The target is a bacterial TRAM domain-containing protein: MARPRPEKQQEETKPAPAQPATRTVLSMQLRIGDRFSDETGAWEVVGRPYTTEGGKIVHARVQRVGQPASVEVRSWDAFKRISVRRATTEEGS

The starting nanobody, numbered sequentially like the target: QVQLVESGGGLVQAGGSLRLSCAASGFTSSDVFLGWYRQAPGKEREFVAAIDYLPTMTYYADSVKGRFTISRDNAKNTVYLQMNSLKPEDTAVYYCAVIRESGSSFYSADYYWGQGTQVTVSS

Predicted structure:
């Protein structure tokens, strides 16, 4: 059975405090400013993502939220789905 | 076994259009992405566009957004790339791909490639 892709179709509950919308993206769609969480904590993309292996592997510089000196490189398959919080100024949600 | 057959490449003047097709077989369509990559001489193969099955979502490289459109015909098991407003920078061999994201602990997806179709955009 195919895994359901959660897409947050949050209709028009205005106006909450300016909290970034949660959405599922592929790693190749990551942007500077995207925030995600994993078992090690909350992270923010701080460098422009780039690829290796002919575009199969995405790399991005990330840092722990609130810890500017914690920058490291994180890597994913280009088609890995990642749940991110993204600022809503461009996308709306 | 996965089989991919590309067609529709050719020579076109800048500003023109081409439509690439890829007939794909040998996989369950509900578990894969179908896509296009391209490789210009002396460069790495790069992502162009992809489409998944459910829900149907499309994905594009920034360099082609607004100019290229990926679509699929599930009845024919065929994926298309409509390429408009072509530029000399779009010159490359275009490869159809099937990508199966396995969720493997080895953090990789399986890629299956066609033979490629040449697109040449002259100024």
């Amino acid at each position: 059975m195919a895994r359901p892709r959660p897409e947050k179709q949050q209709e028009e509950t205005k106006p909450a405090p300016a909290q970034p919308a949660t959405r599922t993206v592929l790693s190749m769609q990551l942007r500077i400013g995207d925030r995600f969480s994993d078992e090690t904590g909350a992270w923010e993309v701080v460098g422009r993502p780039y690829t290796t292996e002919g575009g199969k592997i995405v790399h991005a510089r990330v840092q722990r939220v609130g810890q500017p000196a914690s920058v490291e490189v994180r890597s994913w398959d280009a088609f890995k789905r990642i749940s991110v919080r993204r600022a809503t100024t461009e996308e709306g949600s | 076994q996965v089989q991919l057959v590309e067609s529709g490449g050719g020579l076109v003047q800048a500003g023109g259009s081409l439509r690439l097709s890829c007939a794909a077989s040998g996989f369950t369509s509900s578990d894969v992405f179908l896509g296009w990559y391209r490789q210009a001489p002396g460069k790495e193969r790069e992502f162009v566009a992809a489409i998944d099955y459910l829900p149907t979502m499309t994905y594009y490289a920034d360099s082609v957004k607004g100019r290229f459109t990926i679509s699929r015909d599930n009845a024919k098991n065929t994926v298309y790339l409509q390429m408009n407003s072509l530029k000399p920078e779009d010159t490359a061999v275009y490869y159809c791909a099937v990508i199966r994201e396995s969720g493997s602990s080895f953090y990789s997806a399986d890629y299956y490639w066609g033979q490629g179709t040449q697109v040449t955009v002259s100024s």

Every structure and binding outcome here is a computed prediction, not a measurement.

## Variant 1: S29F + F106V

S29F put an aromatic ring in the nanobody's CDR1, and F106V removed one from CDR3. The starting design had no reliable pose, so neither old residue had known contacts. Against the start, the pair was predicted to tie on binding. The pose remained uncertain, and both mutations were dropped.

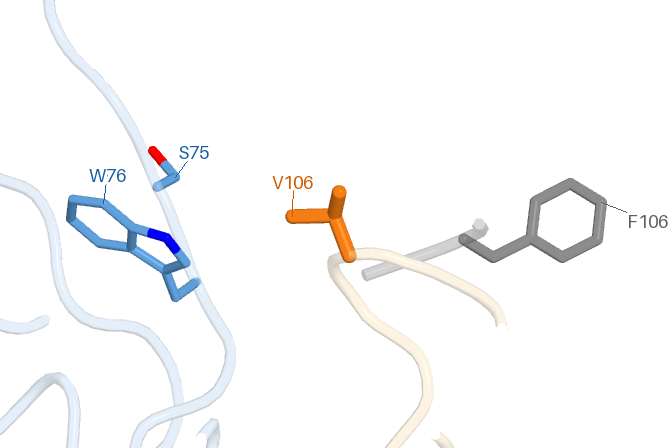
F106V near target S75 and W76, with the old binder overlaid on the new pose, the old side chain gray, the new one orange and target residues blue. Only one of the repeated predictions is pictured each time, with dashes for its possible hydrogen bonds; the text counts only contacts that most of the models share.

## Variant 2: D31G + Y107F

These mutations removed a negative charge from CDR1 and a hydroxyl from CDR3, again with no known contacts to go on. Predicted binding remained comparable. There was still no trustworthy pose to interpret, and the starting design stayed.

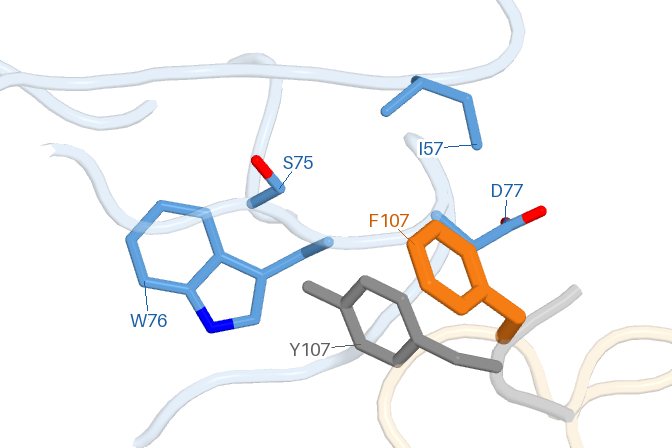
Y107F with target I57, S75, W76 and D77.

## Variant 3: S108R

A CDR3 serine with no established partner became a long, positively charged arginine. S108R appeared beneficial to predicted binding, giving a new best design so far. A credible pose emerged, in which R108 formed salt bridges with target E53 and D77 and packed against D77. Reaching this acidic patch probably anchored the loop.

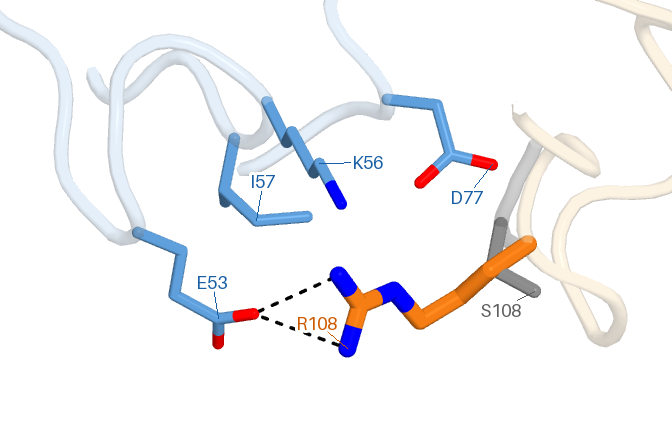
S108R with target E53, K56, I57 and D77.

## Variant 4: A50K + G103R

In CDR2, A50 packed against target F79, while G103 in CDR3 grazed target K80. The predicted effect of making both basic was much weaker binding, and the pair was discarded. No reliable pose remained. Lysine may have crowded a greasy contact, or arginine may have been repelled by the target's K80.

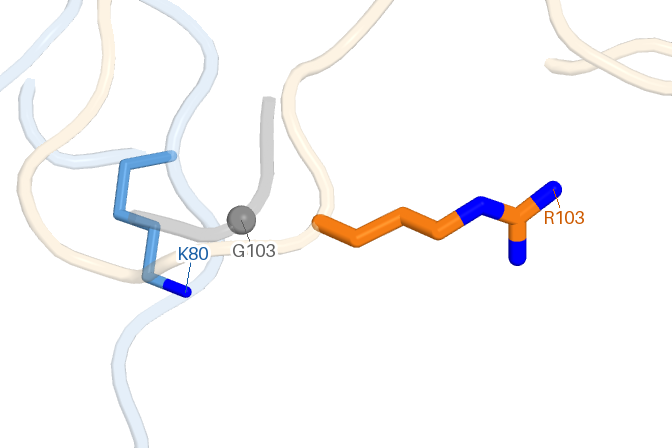
G103R with target K80.

## Variant 5: S105D

S105, in CDR3, had no consistent contact with the target. Against the best design so far, an aspartate here likely tied on predicted binding and was not kept. D105 did form a salt bridge with target K80. Exposed charge pairs often gain little, because both partners must give up favorable contacts with water.

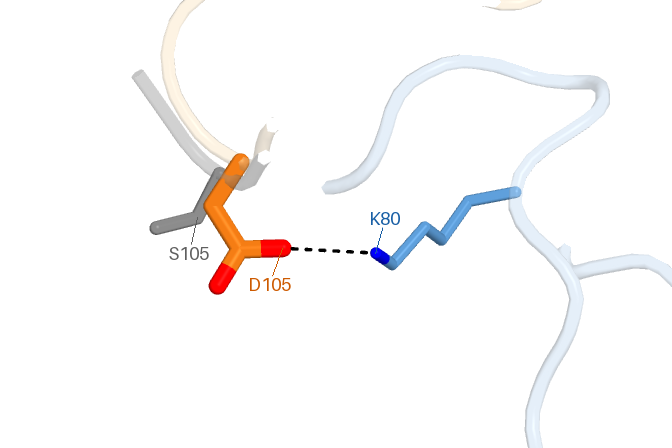
S105D with target K80.

## Variant 6: F33D + E101W

F33 in CDR1 rested against target L26, F79 and R81, and E101 in CDR3 against target F79 and K80. Predicted binding deteriorated sharply after these mutations, so neither was kept. The model could no longer place the nanobody with confidence. Trading a well-packed ring for a charge seems costly, though the bulky tryptophan could also have contributed.

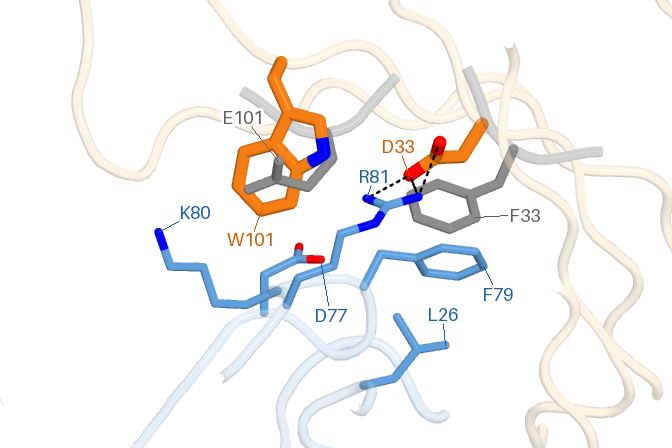
E101W + F33D with target L26, D77, F79, K80 and R81.

## Variant 7: E101P + Y107G + A109S

All three mutations fell in CDR3. E101 packed against target F79 and K80, Y107 brushed target D77, and A109 hydrogen-bonded to D77 through its backbone. The trio appeared highly beneficial to predicted binding and became the best design so far.

S109 kept the backbone bond and added a side-chain hydrogen bond to target D77. P101 only grazed target F79, G107 still brushed D77, and the nanobody's R108 stopped packing against D77. The new hydrogen bond may have helped, as may a loop reshaped by proline and glycine, but no mutation can be credited alone.

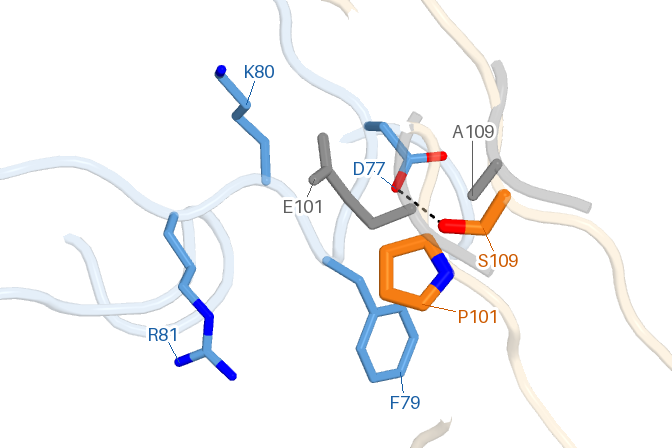
E101P + A109S with target D77, F79, K80 and R81.

## Variant 8: A50G + S109R

A50G removed the methyl group resting on target F79, and S109R replaced the serine bonded to target D77. The expected effect was much weaker binding, and both were rejected. The pose became unreliable. Although arginine complements aspartate in charge, it may be too long for a position already within backbone bonding distance. Lost packing at position 50 could matter too.

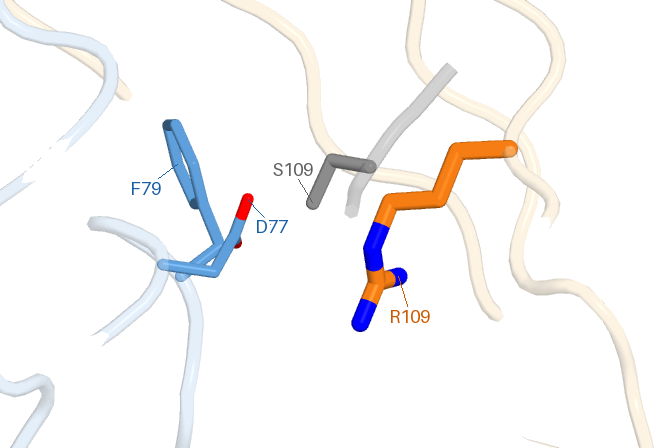
S109R with target D77 and F79, the variant overlaid on the earlier design's pose.

## Variant 9: S105D

In the revised CDR3, S105 lightly touched target K80. Against the best design so far, S105D was again predicted to tie and was left out. The salt bridge to K80 returned, suggesting that this charge pair formed readily but was worth little by itself.

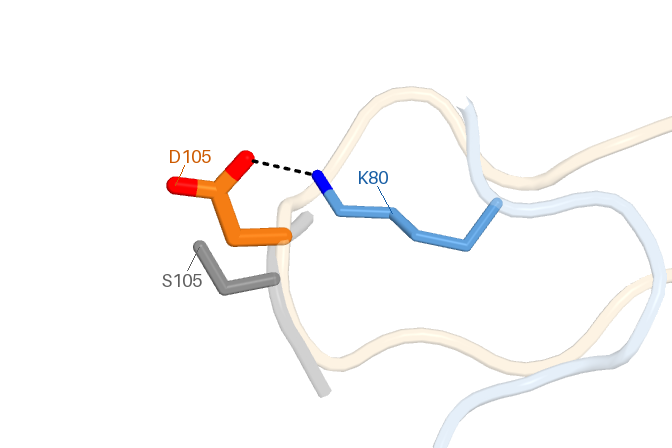
S105D with target K80.

## Variant 10: D52G + S109K + Y111P

D52 in CDR2 formed a salt bridge with target R81. In CDR3, S109 hydrogen-bonded to target D77, and Y111 lay against target K56 and F79. Modelled binding deteriorated greatly, and the variant was set aside. It had no dependable pose. Each mutation removed a side chain that engaged the target, so any of them could have been responsible.

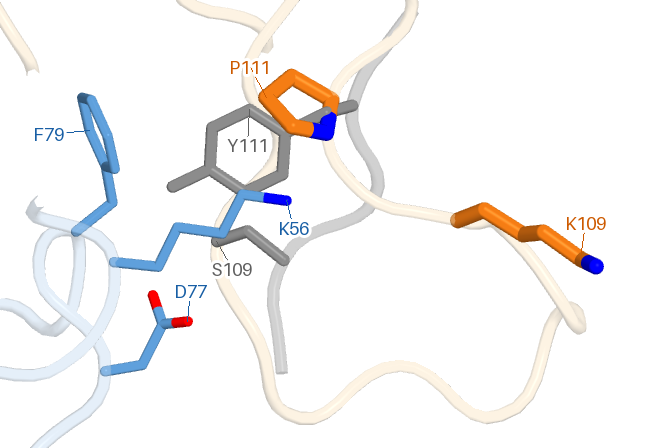
S109K + Y111P with target K56, D77 and F79, the variant overlaid on the earlier design's pose.

## Variant 11: D52E + S104Y + G107S

D52E lengthened the acid paired with target R81. S104 and G107, in CDR3, only skimmed target K80 and D77, respectively. The combination appeared strongly detrimental to predicted binding and was dropped. Yet E52 kept the salt bridge, S107 still skimmed D77, and Y104 simply lacked a consistent partner. These small contact changes do not explain so large a loss.

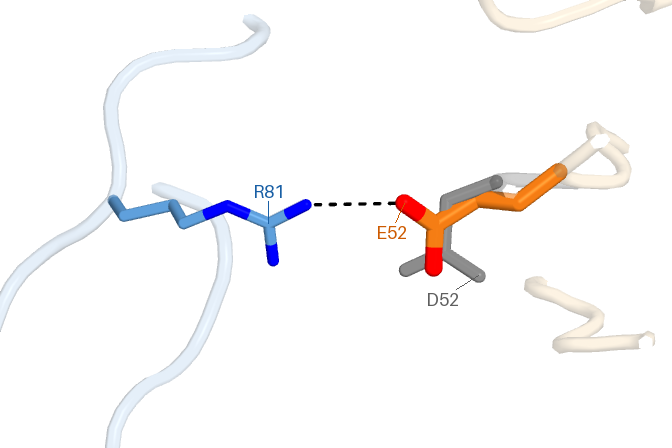
D52E with target R81.

## Variant 12: I99H + R108W

In CDR3, I99 packed against target F79, while R108 paired with target E53 and leaned on target I57. The predicted effect of replacing both was far weaker binding, so the best design so far stood. No credible pose survived. Tryptophan cannot form arginine's salt bridge, and polar histidine may suit the target's F79 less well than isoleucine.

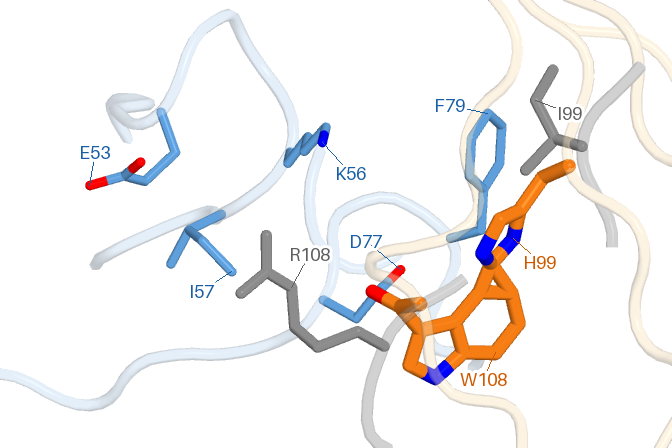
R108W + I99H with target E53, K56, I57, D77 and F79.

## Variant 13: T56G + S105D

T56 in CDR2 had no lasting target contact, and S105 grazed target K80. Against the best design so far, this pair was predicted to win on binding, and both mutations were carried forward.

D105 bridged to target K80, while G56 still had no steady partner. Nearby, the nanobody's L54 now packed against target R81, and its framework E44 lost a hydrogen bond to the backbone of target G54. Since S105D alone had tied, T56G or the combination probably made the difference. Glycine's flexibility may have let CDR2 settle against the target.

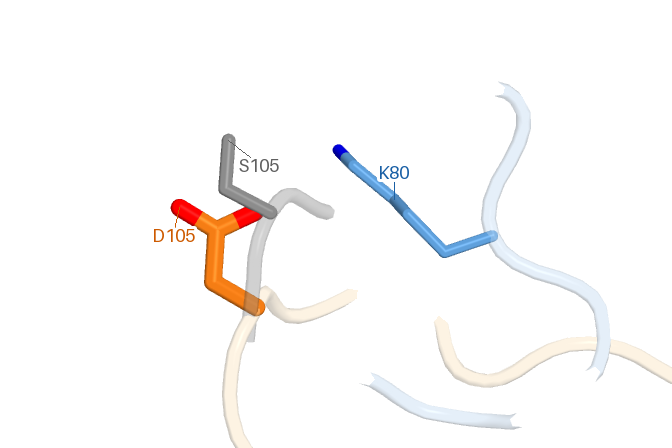
S105D with target K80.

## Variant 14: D52E + G103Y

D52 held its salt bridge to target R81, whereas G103 no longer touched the target consistently. Predicted binding deteriorated after these mutations, and neither was kept. E52 preserved the bridge and Y103 found no partner, but the nanobody's L54 lost its packing against R81. The longer acid may have shifted that arginine away from the leucine.

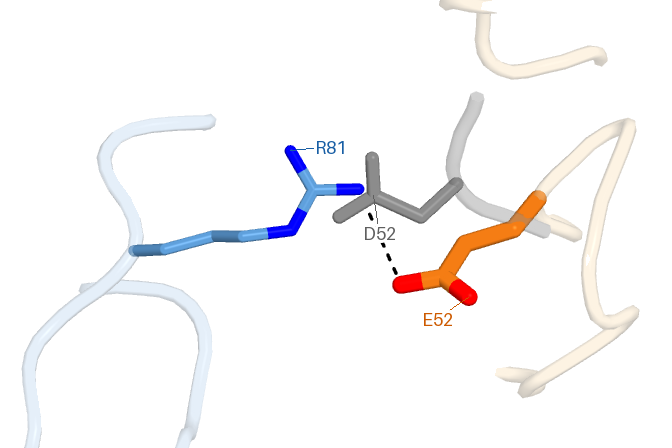
D52E with target R81.

## Variant 15: L54S

L54S replaced the CDR2 leucine lying against target R81 with a small polar residue. It appeared detrimental to predicted binding, so leucine stayed. S54 made no lasting contact. Arginine has a hydrocarbon stem as well as a charged tip, and this isolated mutation suggests that packing against it mattered.

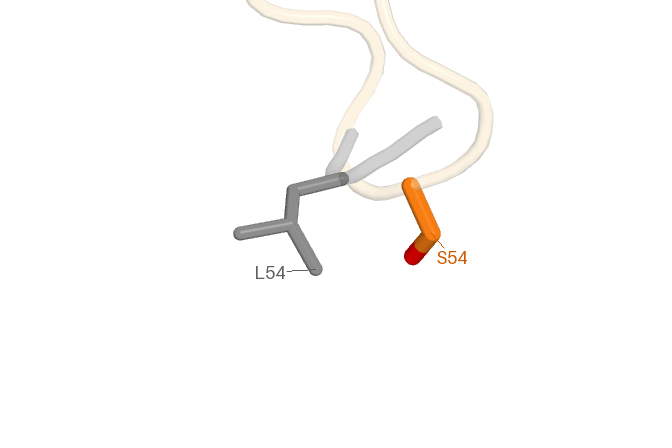
L54S, with the old binder overlaid on the new pose and no target residue close enough to draw.

## Variant 16: G103Y

This time the CDR3 glycine, which had no stable target contact, became tyrosine on its own. The expected effect was neither stronger nor weaker binding, and the mutation was not adopted. Y103 also went without a steady partner. Its neutrality points to D52E as the likelier cause of the loss in variant 14.

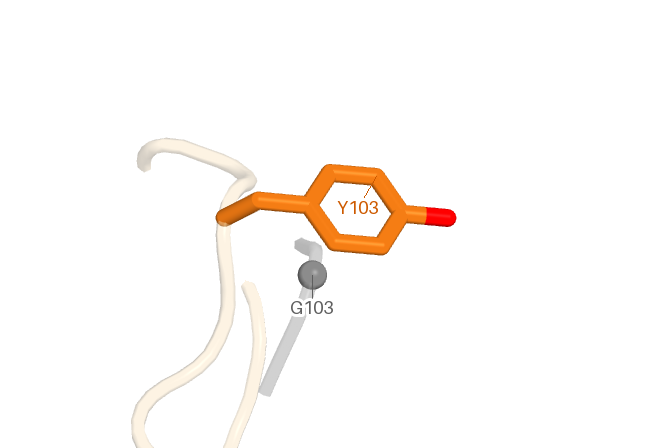
G103Y, with no target residue close enough to draw.

## Variant 17: D52E + Y53W + L54S

These neighboring CDR2 residues all met target R81: D52 through a salt bridge, Y53 glancingly and L54 by packing. Against the best design so far, the trio was predicted to lose on binding and was discarded. E52 retained the bridge, but neither W53 nor S54 held a contact. That fits the earlier losses involving D52E and L54S, and leaves the role of Y53W unresolved.

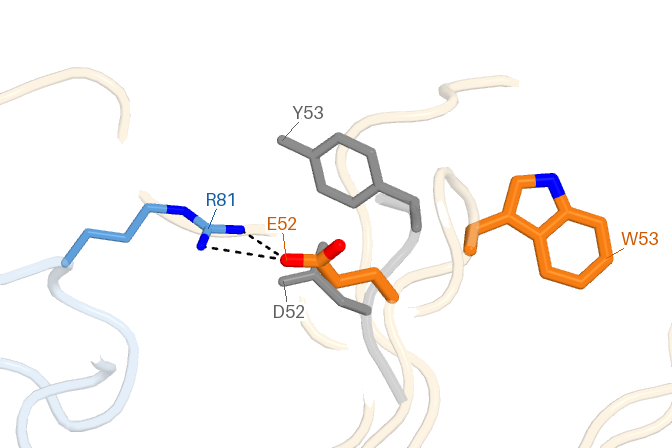
D52E + Y53W with target R81, the old binder overlaid on the new pose.

## What this target wants

The best design overall was variant 13, carrying T56G + E101P + S105D + Y107G + S108R + A109S. It was predicted to bind far better than the start, with moderate confidence in the modelled interface.

Its sequence: QVQLVESGGGLVQAGGSLRLSCAASGFTSSDVFLGWYRQAPGKEREFVAAIDYLPGMTYYADSVKGRFTISRDNAKNTVYLQMNSLKPEDTAVYYCAVIRPSGSDFGRSDYYWGQGTQVTVSS

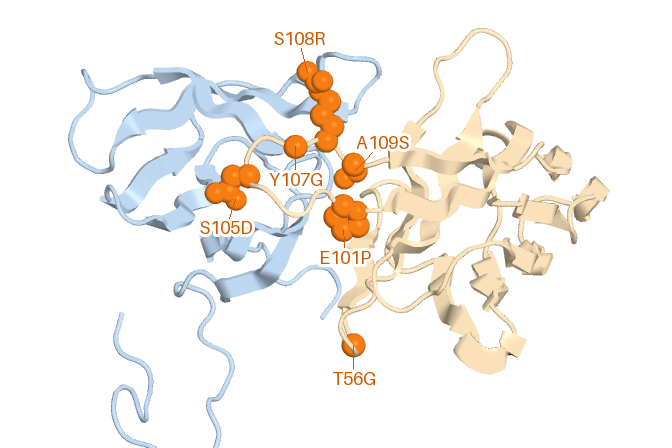
The final complex, with the target pale blue, the nanobody pale orange and side chains that differ from the start as orange spheres.

The predictions favor a hydrophobic cradle for target F79, built from the nanobody's F33, A50, I99 and Y111, with F33 also covering target L26. Every variant that disturbed this cradle fared much worse, although each carried more than one mutation.

Around it, they favor matching both charge and reach. The nanobody's arginine at 108 reaches target E53, and a small serine at 109 hydrogen-bonds to target D77. Target R81 appears best served by a short aspartate at 52 and a leucine at 54, perhaps helped by glycine at 56. Aspartate at 105 pairs with target K80 but adds little alone.

The rest of the modelled interface was never varied. It includes the nanobody's F47, M57 and Y59 packing along the target's T24 to Q29 stretch, its Y60 backbone bonding to target Q29, and its D62 pairing with target R31.

The predictions argue against charged or polar replacements in the cradle, long basic side chains at 109, glutamate at 52 and serine at 54. They also give no reason to add bulk at 103, where tyrosine found nothing to hold.